Q: A methionine sits midway along a helical face of the target, among other hydrophobic side chains and flanked by acidic ones. The target is the RNA polymerase sigma-24 subunit, ECF subfamily, of Bacillus selenitireducens, or possibly one domain of it.

Target sequence: MDTKTFLSQAIWLDRLIQSKVEQQGRLKELALKVTTTYQDNPVQGGLRENSRMEASLVDLMALGEEINADIDRLIEVKQEIRRAVKTVDNLSYQPVLEMRYLDGRSWDDVAEIMSYDKRTVHRIHGRAIRELENKGVTKCH

Starting binder, 75 residues: DRRRRERRAALRLAEALVDFQSAFLQRRFQGKADSGDFPRLLYEFLNRFAPQFSDDEALAVQRIANRALRALLSR

Modelled complex:
């Protein structure tokens, strides 16, 4: 796995989790709309409505468990990234990597917080990446 | 009438279970809960929720609770 892909794992997992949370919200609203529609329409046997609601609940709970598992993976990945960042010899480079890859800040935000122009941030990033590649720190355990 | 009350009870429990899981996931995001805590917390939640249902509602409520537990434990 290349170094940028390794460092970007937390950003991608966070985006995936946010997408699944939004999906869960939409499915809950859809399930409520369907149930209300059947309650307002001619009464069918309660068993049929209960079976559909039970299936929707199972799907929603299963998505929630996917999110729970993804949170576990995010915690693990962040720990791996944090350990790699701490190996960078120049301690002033570590906040740049932490803000980008652990806190998910844009490069513009990193530049503003550090009072750097964007070229300085990109130079620091490039040097830090090269050091991590040379040390082989980004290999999975 | 009995079927209508059962449907309302099942809906209330289903919504409560989804909201409960969402609250647990929020605590996970905050670092205030471990992923393995959910089964115990779900049992505790169901025990607090069960007295809110009459005997007429009990079968539908128990069926929903069992489906939620089965979905959780199939991981």
């Amino acid at each position: 796995m290349d170094t940028k892909t390794f460092l970007s794992q937390a950003i991608w997992l966070d985006r995936l989790i946010q997408s699944k949370v939004e999906q869960q919200g939409r499915l809950k609203e859809l399930a409520l709309k369907v149930t209300t529609t059947y309650q307002d329409n001619p009464v069918q046997g309660g068993l049929r409505e209960n079976s559909r609601m039970e299936a929707s609940l199972v799907d929603l709970m299963a998505l929630g468990e996917e999110i729970n598992a993804d949170i576990d993976r995010l915690i693990e990945v962040k720990q791996e990234i944090r350990r790699a960042v701490k190996t960078v010899d120049n301690l002033s480079y570590q906040p740049v990597l932490e803000m980008r890859y652990l806190d998910g800040r844009s490069w513009d935000d990193v530049a503003e917080i550090m009072s750097y122009d964007k070229r300085t941030v990109h130079r620091i990033h490039g040097r830090a990446i090269r050091e991590l590649e040379n040390k082989g720190v980004t290999k999975c355990h | 009438d009995r079927r209508r009350r059962e449907r309302r009870a099942a809906l209330r429990l289903a919504e409560a279970l989804v909201d409960f899981q969402s609250a647990f996931l929020q605590r996970r995001f905050q670092g205030k809960a471990d992923s393995g805590d959910f089964p115990r917390l779900l049992y505790e939640f169901l025990n607090r929720f069960a007295p809110q249902f009459s005997d007429d509602e009990a079968l539908a409520v128990q069926r929903i609770a069992n489906r939620a537990l089965r979905a959780l434990l199939s991981r």

How do they meet?

A: The binder's first helix runs along the site, with Q21 on that methionine, target M61. Its second helix adds S35 and F38, and its third faces target E54, V58 and E65. All structures and binding effects here are predictions, not experimental findings. Each variant alters the running best, initially the starting binder.

Q: Does the R63Y, R75E variant show enhanced predicted affinity over the running best?

A: No, diminished, and its placement is uncertain. Binder R63 loses the charge that pairs with target E54. R75, which hydrogen-bonds to the backbone of target E65, becomes an acid beside an acid. Either change could be responsible.

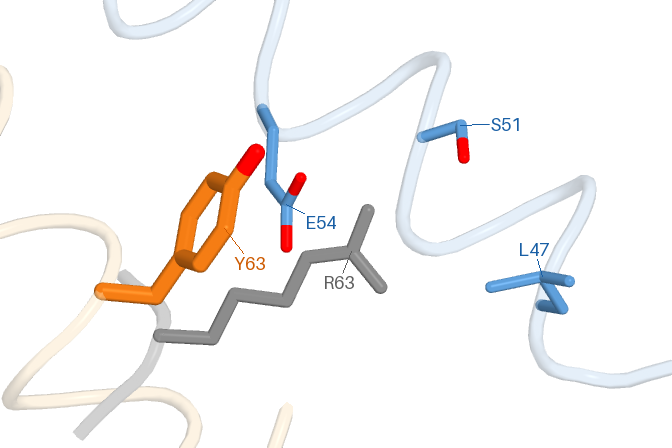
R63Y, laid onto the earlier design's pose, with the old side chain gray, the new one orange and target L47, S51 and E54 blue. Dashes in these pictures mark polar contacts in a single prediction; some don't hold up in repeat predictions, and the text doesn't count them.

Q: Is the binder predicted to bind worse after I64F and R67I?

A: No, about the same, so neither is kept. Binder position 64 trades target E54 for M53 and L57. Position 67 still touches E54 but loses its salt bridge and its contact with target V58. New hydrophobic packing may offset those losses.

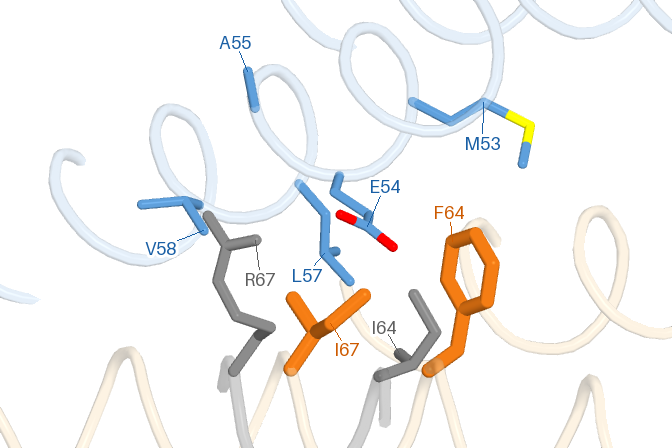
I64F and R67I with target M53, E54, A55, L57 and V58.

Q: Summarise the predicted binding consequence of A14K with R63L.

A: Reduced binding, with no reliable placement. Binder A14 only grazes target L57, and lysine brings length and charge to that hydrophobic spot. R63L also removes a salt bridge to target E54, so the cause is unresolved.

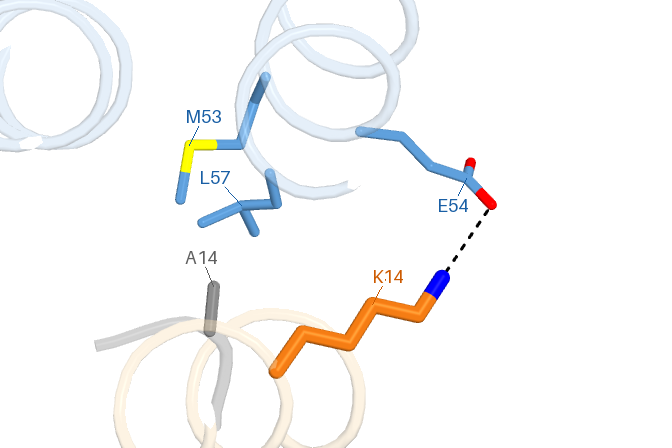
A14K with target M53, E54 and L57.

Q: Does the A10V, R28W variant gain predicted affinity?

A: No, it loses some, and the binding geometry is unclear. Binder A10 rests on target M53. R28 hydrogen-bonds to target N68, lies against I71 and pairs with D72. Tryptophan cannot reproduce that polar network, making it the likelier culprit, though valine is not tested alone.

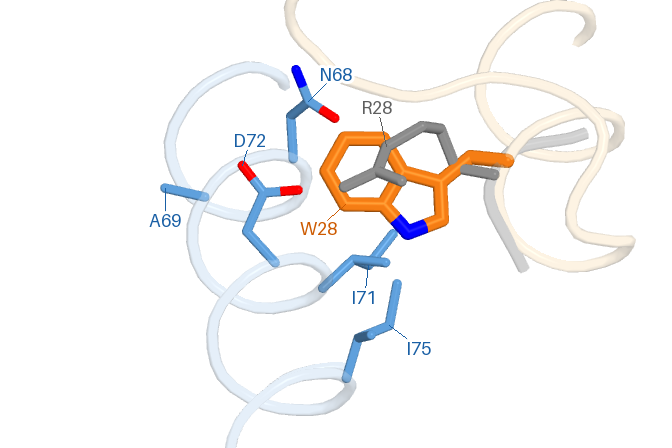
R28W, laid onto the earlier design's pose, with target N68, A69, I71, D72 and I75.

Q: Is this a worse binder in the model after L17D and A71S?

A: Yes, worse, with no dependable pose. Binder L17 and A71 normally meet target L57 and V58. Both replacements are polar, and burying them against hydrocarbon would probably be costly, especially for the charged aspartate.

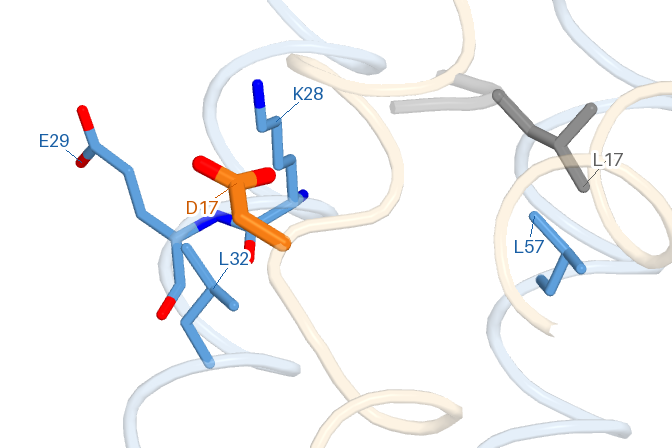
L17D, laid onto the earlier design's pose, with target K28, E29, L32 and L57.

Q: What is the predicted consequence of A10I with S35G?

A: Essentially unaltered binding, and the running best stays. Binder I10 meets target M53 as alanine does, so a branched side chain can fit here. Binder G35 keeps the backbone hydrogen bond to target N68 but has no hydroxyl for D72, a bond that seems dispensable in this combination.

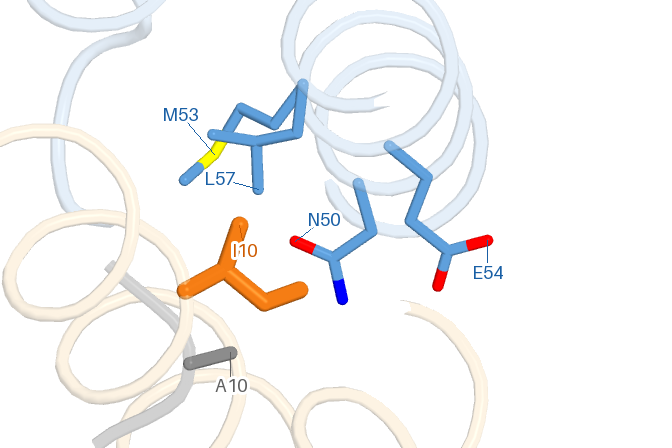
A10I with target N50, M53, E54 and L57.

Q: Does the S22Y, L25Q, S35H variant show enhanced affinity in the prediction?

A: No, diminished, and it cannot be placed with confidence. Binder S22 just brushes target Q24, L25 lies against I67 and N68, and S35 bonds to N68 and D72. Two small residues become rings and a leucine turns polar, so crowding or lost hydrophobic contact could explain it.

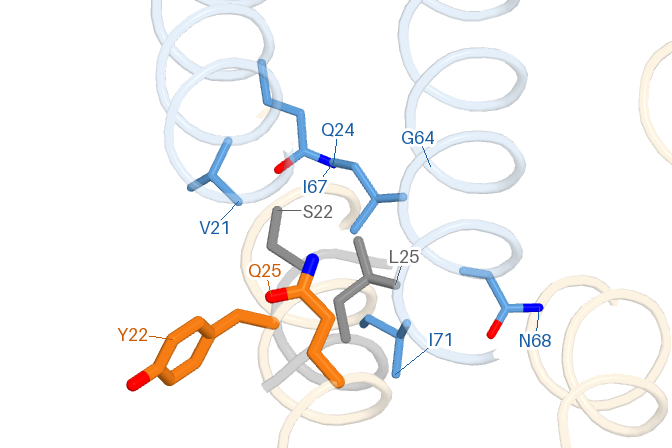
L25Q and S22Y with target V21, Q24, G64, I67, N68 and I71.

Q: Is the binder expected to bind worse after E15Y?

A: No, about the same, and it is not kept. Binder E15 touches target L32, whereas tyrosine reaches A31, L57 and L60 and hydrogen-bonds to the M53 backbone. The pose shifts: binder F29 gains partners while L11, L17 and V18 lose theirs. The ring appears to exchange one set of contacts for another.

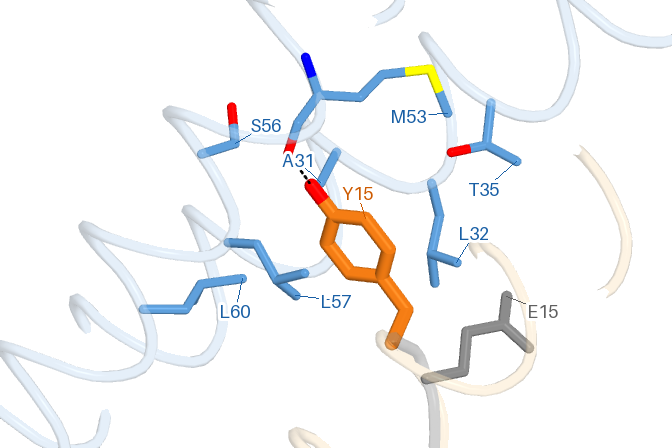
E15Y with target A31, L32, T35, M53, S56, L57 and L60.

Q: Summarise the modelled effect of E15N with L25K.

A: Reduced binding, with the pose in doubt. Asparagine shortens the binder side chain that meets target L32, and lysine puts a charge where leucine covers target I67. Both variants with a polar position 25 fare worse, suggesting a hydrophobic preference, though neither isolates it.

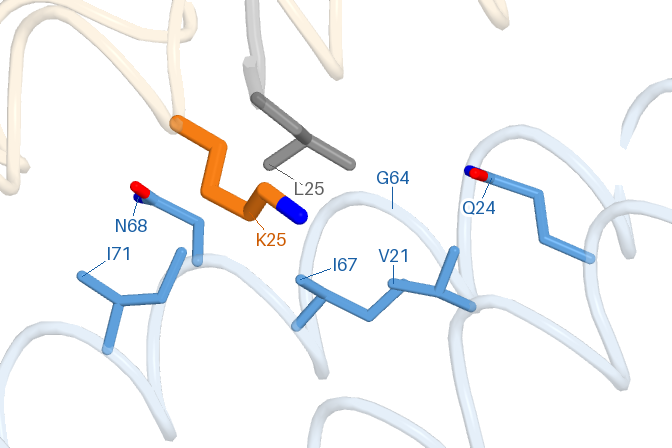
L25K with target V21, Q24, G64, I67, N68 and I71.

Q: Does the L11M, V18I, I64V variant show enhanced predicted affinity?

A: Yes, greatly enhanced, and it becomes the running best. Binder I18 keeps valine's contact with target K28 and extends to L57 and L60. Position 11 moves from target T35 to N50, position 64 stays on E54, and binder A68 now meets target M61. Filling the space beside the leucines is a plausible reason, but the credit belongs to the three substitutions together.

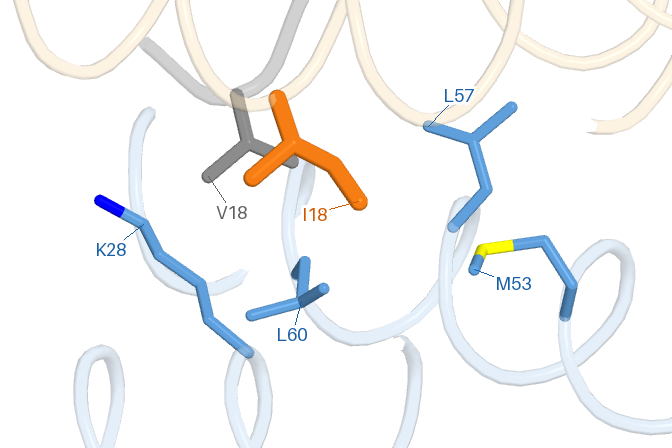
V18I with target K28, M53, L57 and L60.

Q: Is predicted binding worse after L72V?

A: No, it is better, and V72 carries forward. Leucine and valine both touch target E65, while binder R63 regains contact with target E54 as V64 loses it. The smaller side chain may let the third helix settle, but the contacts do not clearly explain the gain.

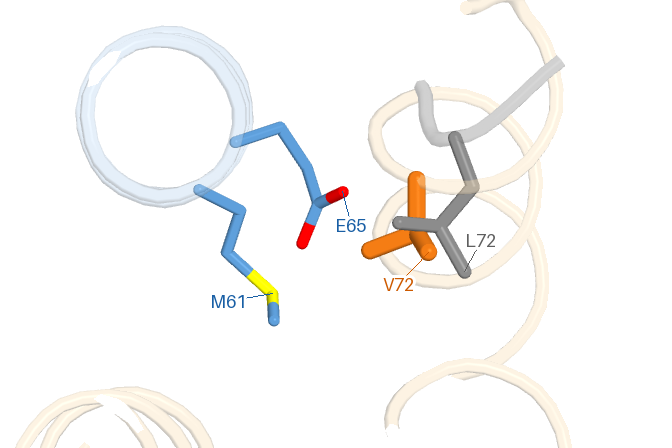
L72V with target M61 and E65.

Q: What does M11A do to predicted binding?

A: It leaves it about the same, so methionine stays. In the running best, binder M11 lies against target T35, and alanine meets Q39 instead. A long side chain here seems unnecessary, which suggests that the earlier large gain does not rest on methionine.

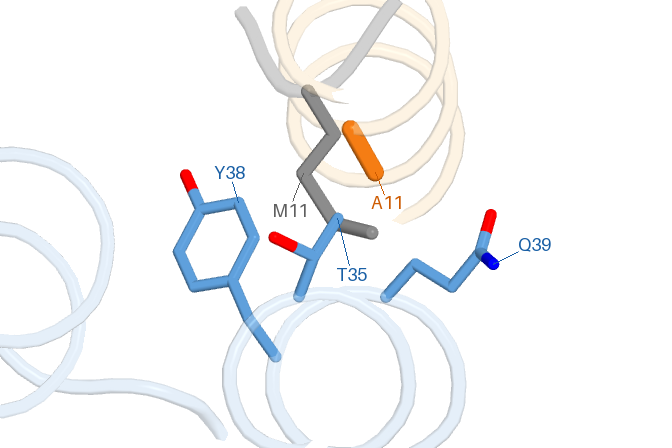
M11A with target T35, Y38 and Q39.

Q: Does the F29L, A71V variant improve on the running best in predicted affinity?

A: Yes, and both substitutions carry forward. Binder V71 extends alanine's contact with target V58 to M61 and A62, and binder R75 gains a salt bridge to target E65. Binder L29 keeps target I71 but gives up phenylalanine's reach to I17 and V21. Fuller packing around the methionine may outweigh that loss, though neither change is tested alone.

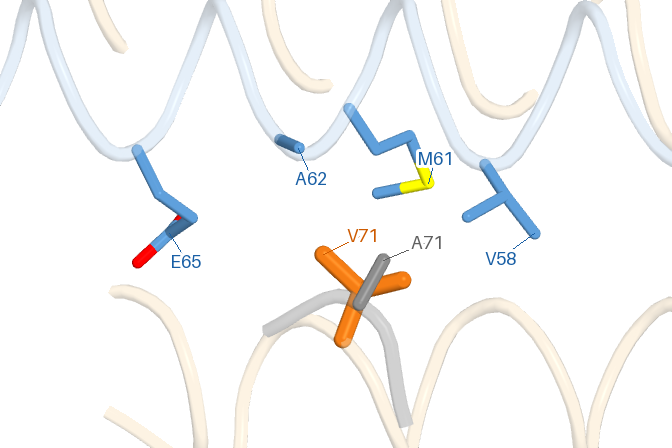
A71V with target V58, M61, A62 and E65.

Q: Is the binder predicted to be worse after M11A, Q21N and L69K?

A: No, about the same, and none is kept. Binder Q21 lies on target M61 and G64 and hydrogen-bonds to the M61 backbone and to E65; asparagine retains only the M61 packing. Position 11 swaps target T35 and M53 for Q39, and position 69 makes no lasting contact either way. Meanwhile, binder I18 leaves target L57 for A31 and L32, and binder S22 bonds to target K28, which may compensate.

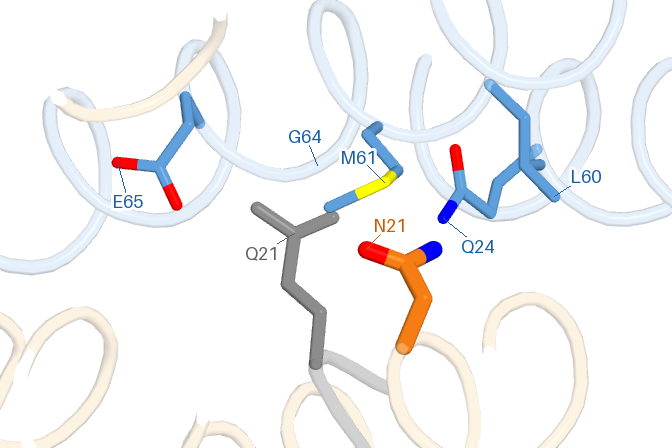
Q21N with target Q24, L60, M61, G64 and E65.

Q: Summarise the predicted consequence of Q21N alone.

A: Greatly reduced binding, so glutamine stays. One methylene shorter, binder N21 only skims target Q24, L60, M61 and G64 and loses glutamine's hydrogen bonds. Binder R75 also loses its salt bridge to target E65. Glutamine's reach seems important in this arrangement, and the previous variant perhaps escapes the penalty through its rearranged contacts.

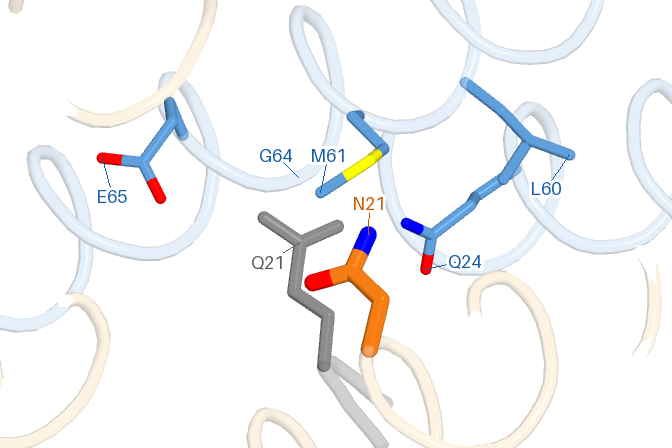
Q21N with target Q24, L60, M61, G64 and E65.

Q: Does the R67K, R75Y variant show enhanced predicted affinity?

A: No, comparable, and it is not adopted. Binder K67 preserves the salt bridge to target E54 and the contact with V58. Y75 still touches target E65 but cannot form a salt bridge, so that charge pair appears optional here.

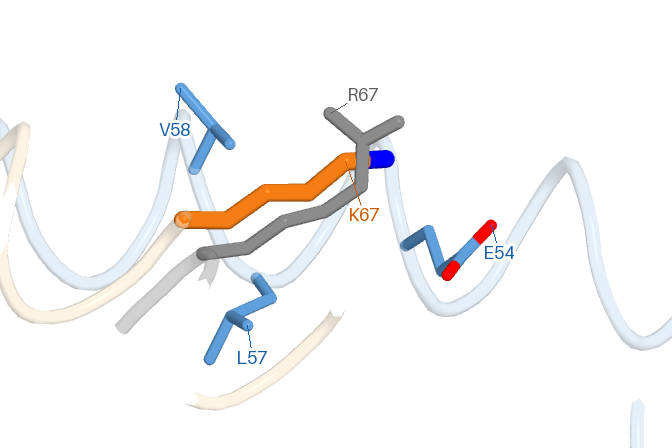
R67K with target E54, L57 and V58.

Q: Which design is best overall?

A: The one carrying L11M, V18I, F29L, I64V, A71V and L72V. It is predicted to bind far better than the start, with a confidently modelled interface.

Final sequence: DRRRRERRAAMRLAEALIDFQSAFLQRRLQGKADSGDFPRLLYEFLNRFAPQFSDDEALAVQRVANRALRVVLSR

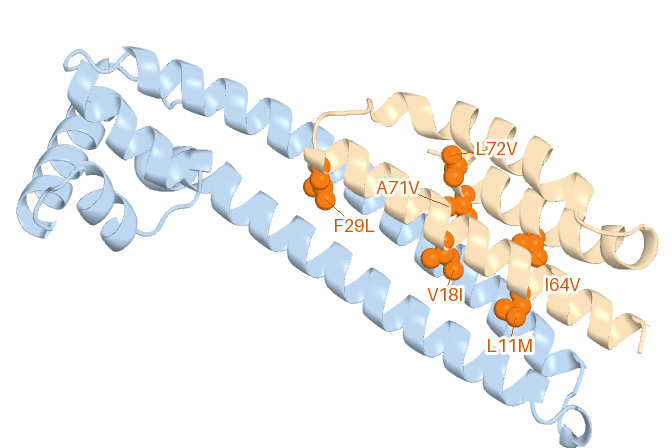
The whole final complex, with the target pale blue, the binder pale orange and side chains that differ from the start as orange spheres.

Q: What does this target want from a binder?

A: The predictions favor hydrophobic cover over target L57, V58, L60 and M61, supplied by binder L17, I18, F38 and V71, with leucines at 25 and 29 against target I67 and I71. At the centre they favor glutamine at binder 21, long enough to hydrogen-bond to the target M61 backbone and E65. Valine is preferred to leucine at binder 72.

Around that core, they favor keeping binder R28 at target N68 and D72, and R63 at target E54, though the evidence comes from combined substitutions. Binder positions 11, 67 and 75 are more forgiving.

They argue against shortening binder Q21 alone and, more tentatively, against polar or charged residues at 14, 17, 25 and 71, or an acid facing target E65. A large ring at 15 or 64 rearranges contacts without a predicted gain, whereas the favored variants mostly make modest changes in hydrophobic size and shape.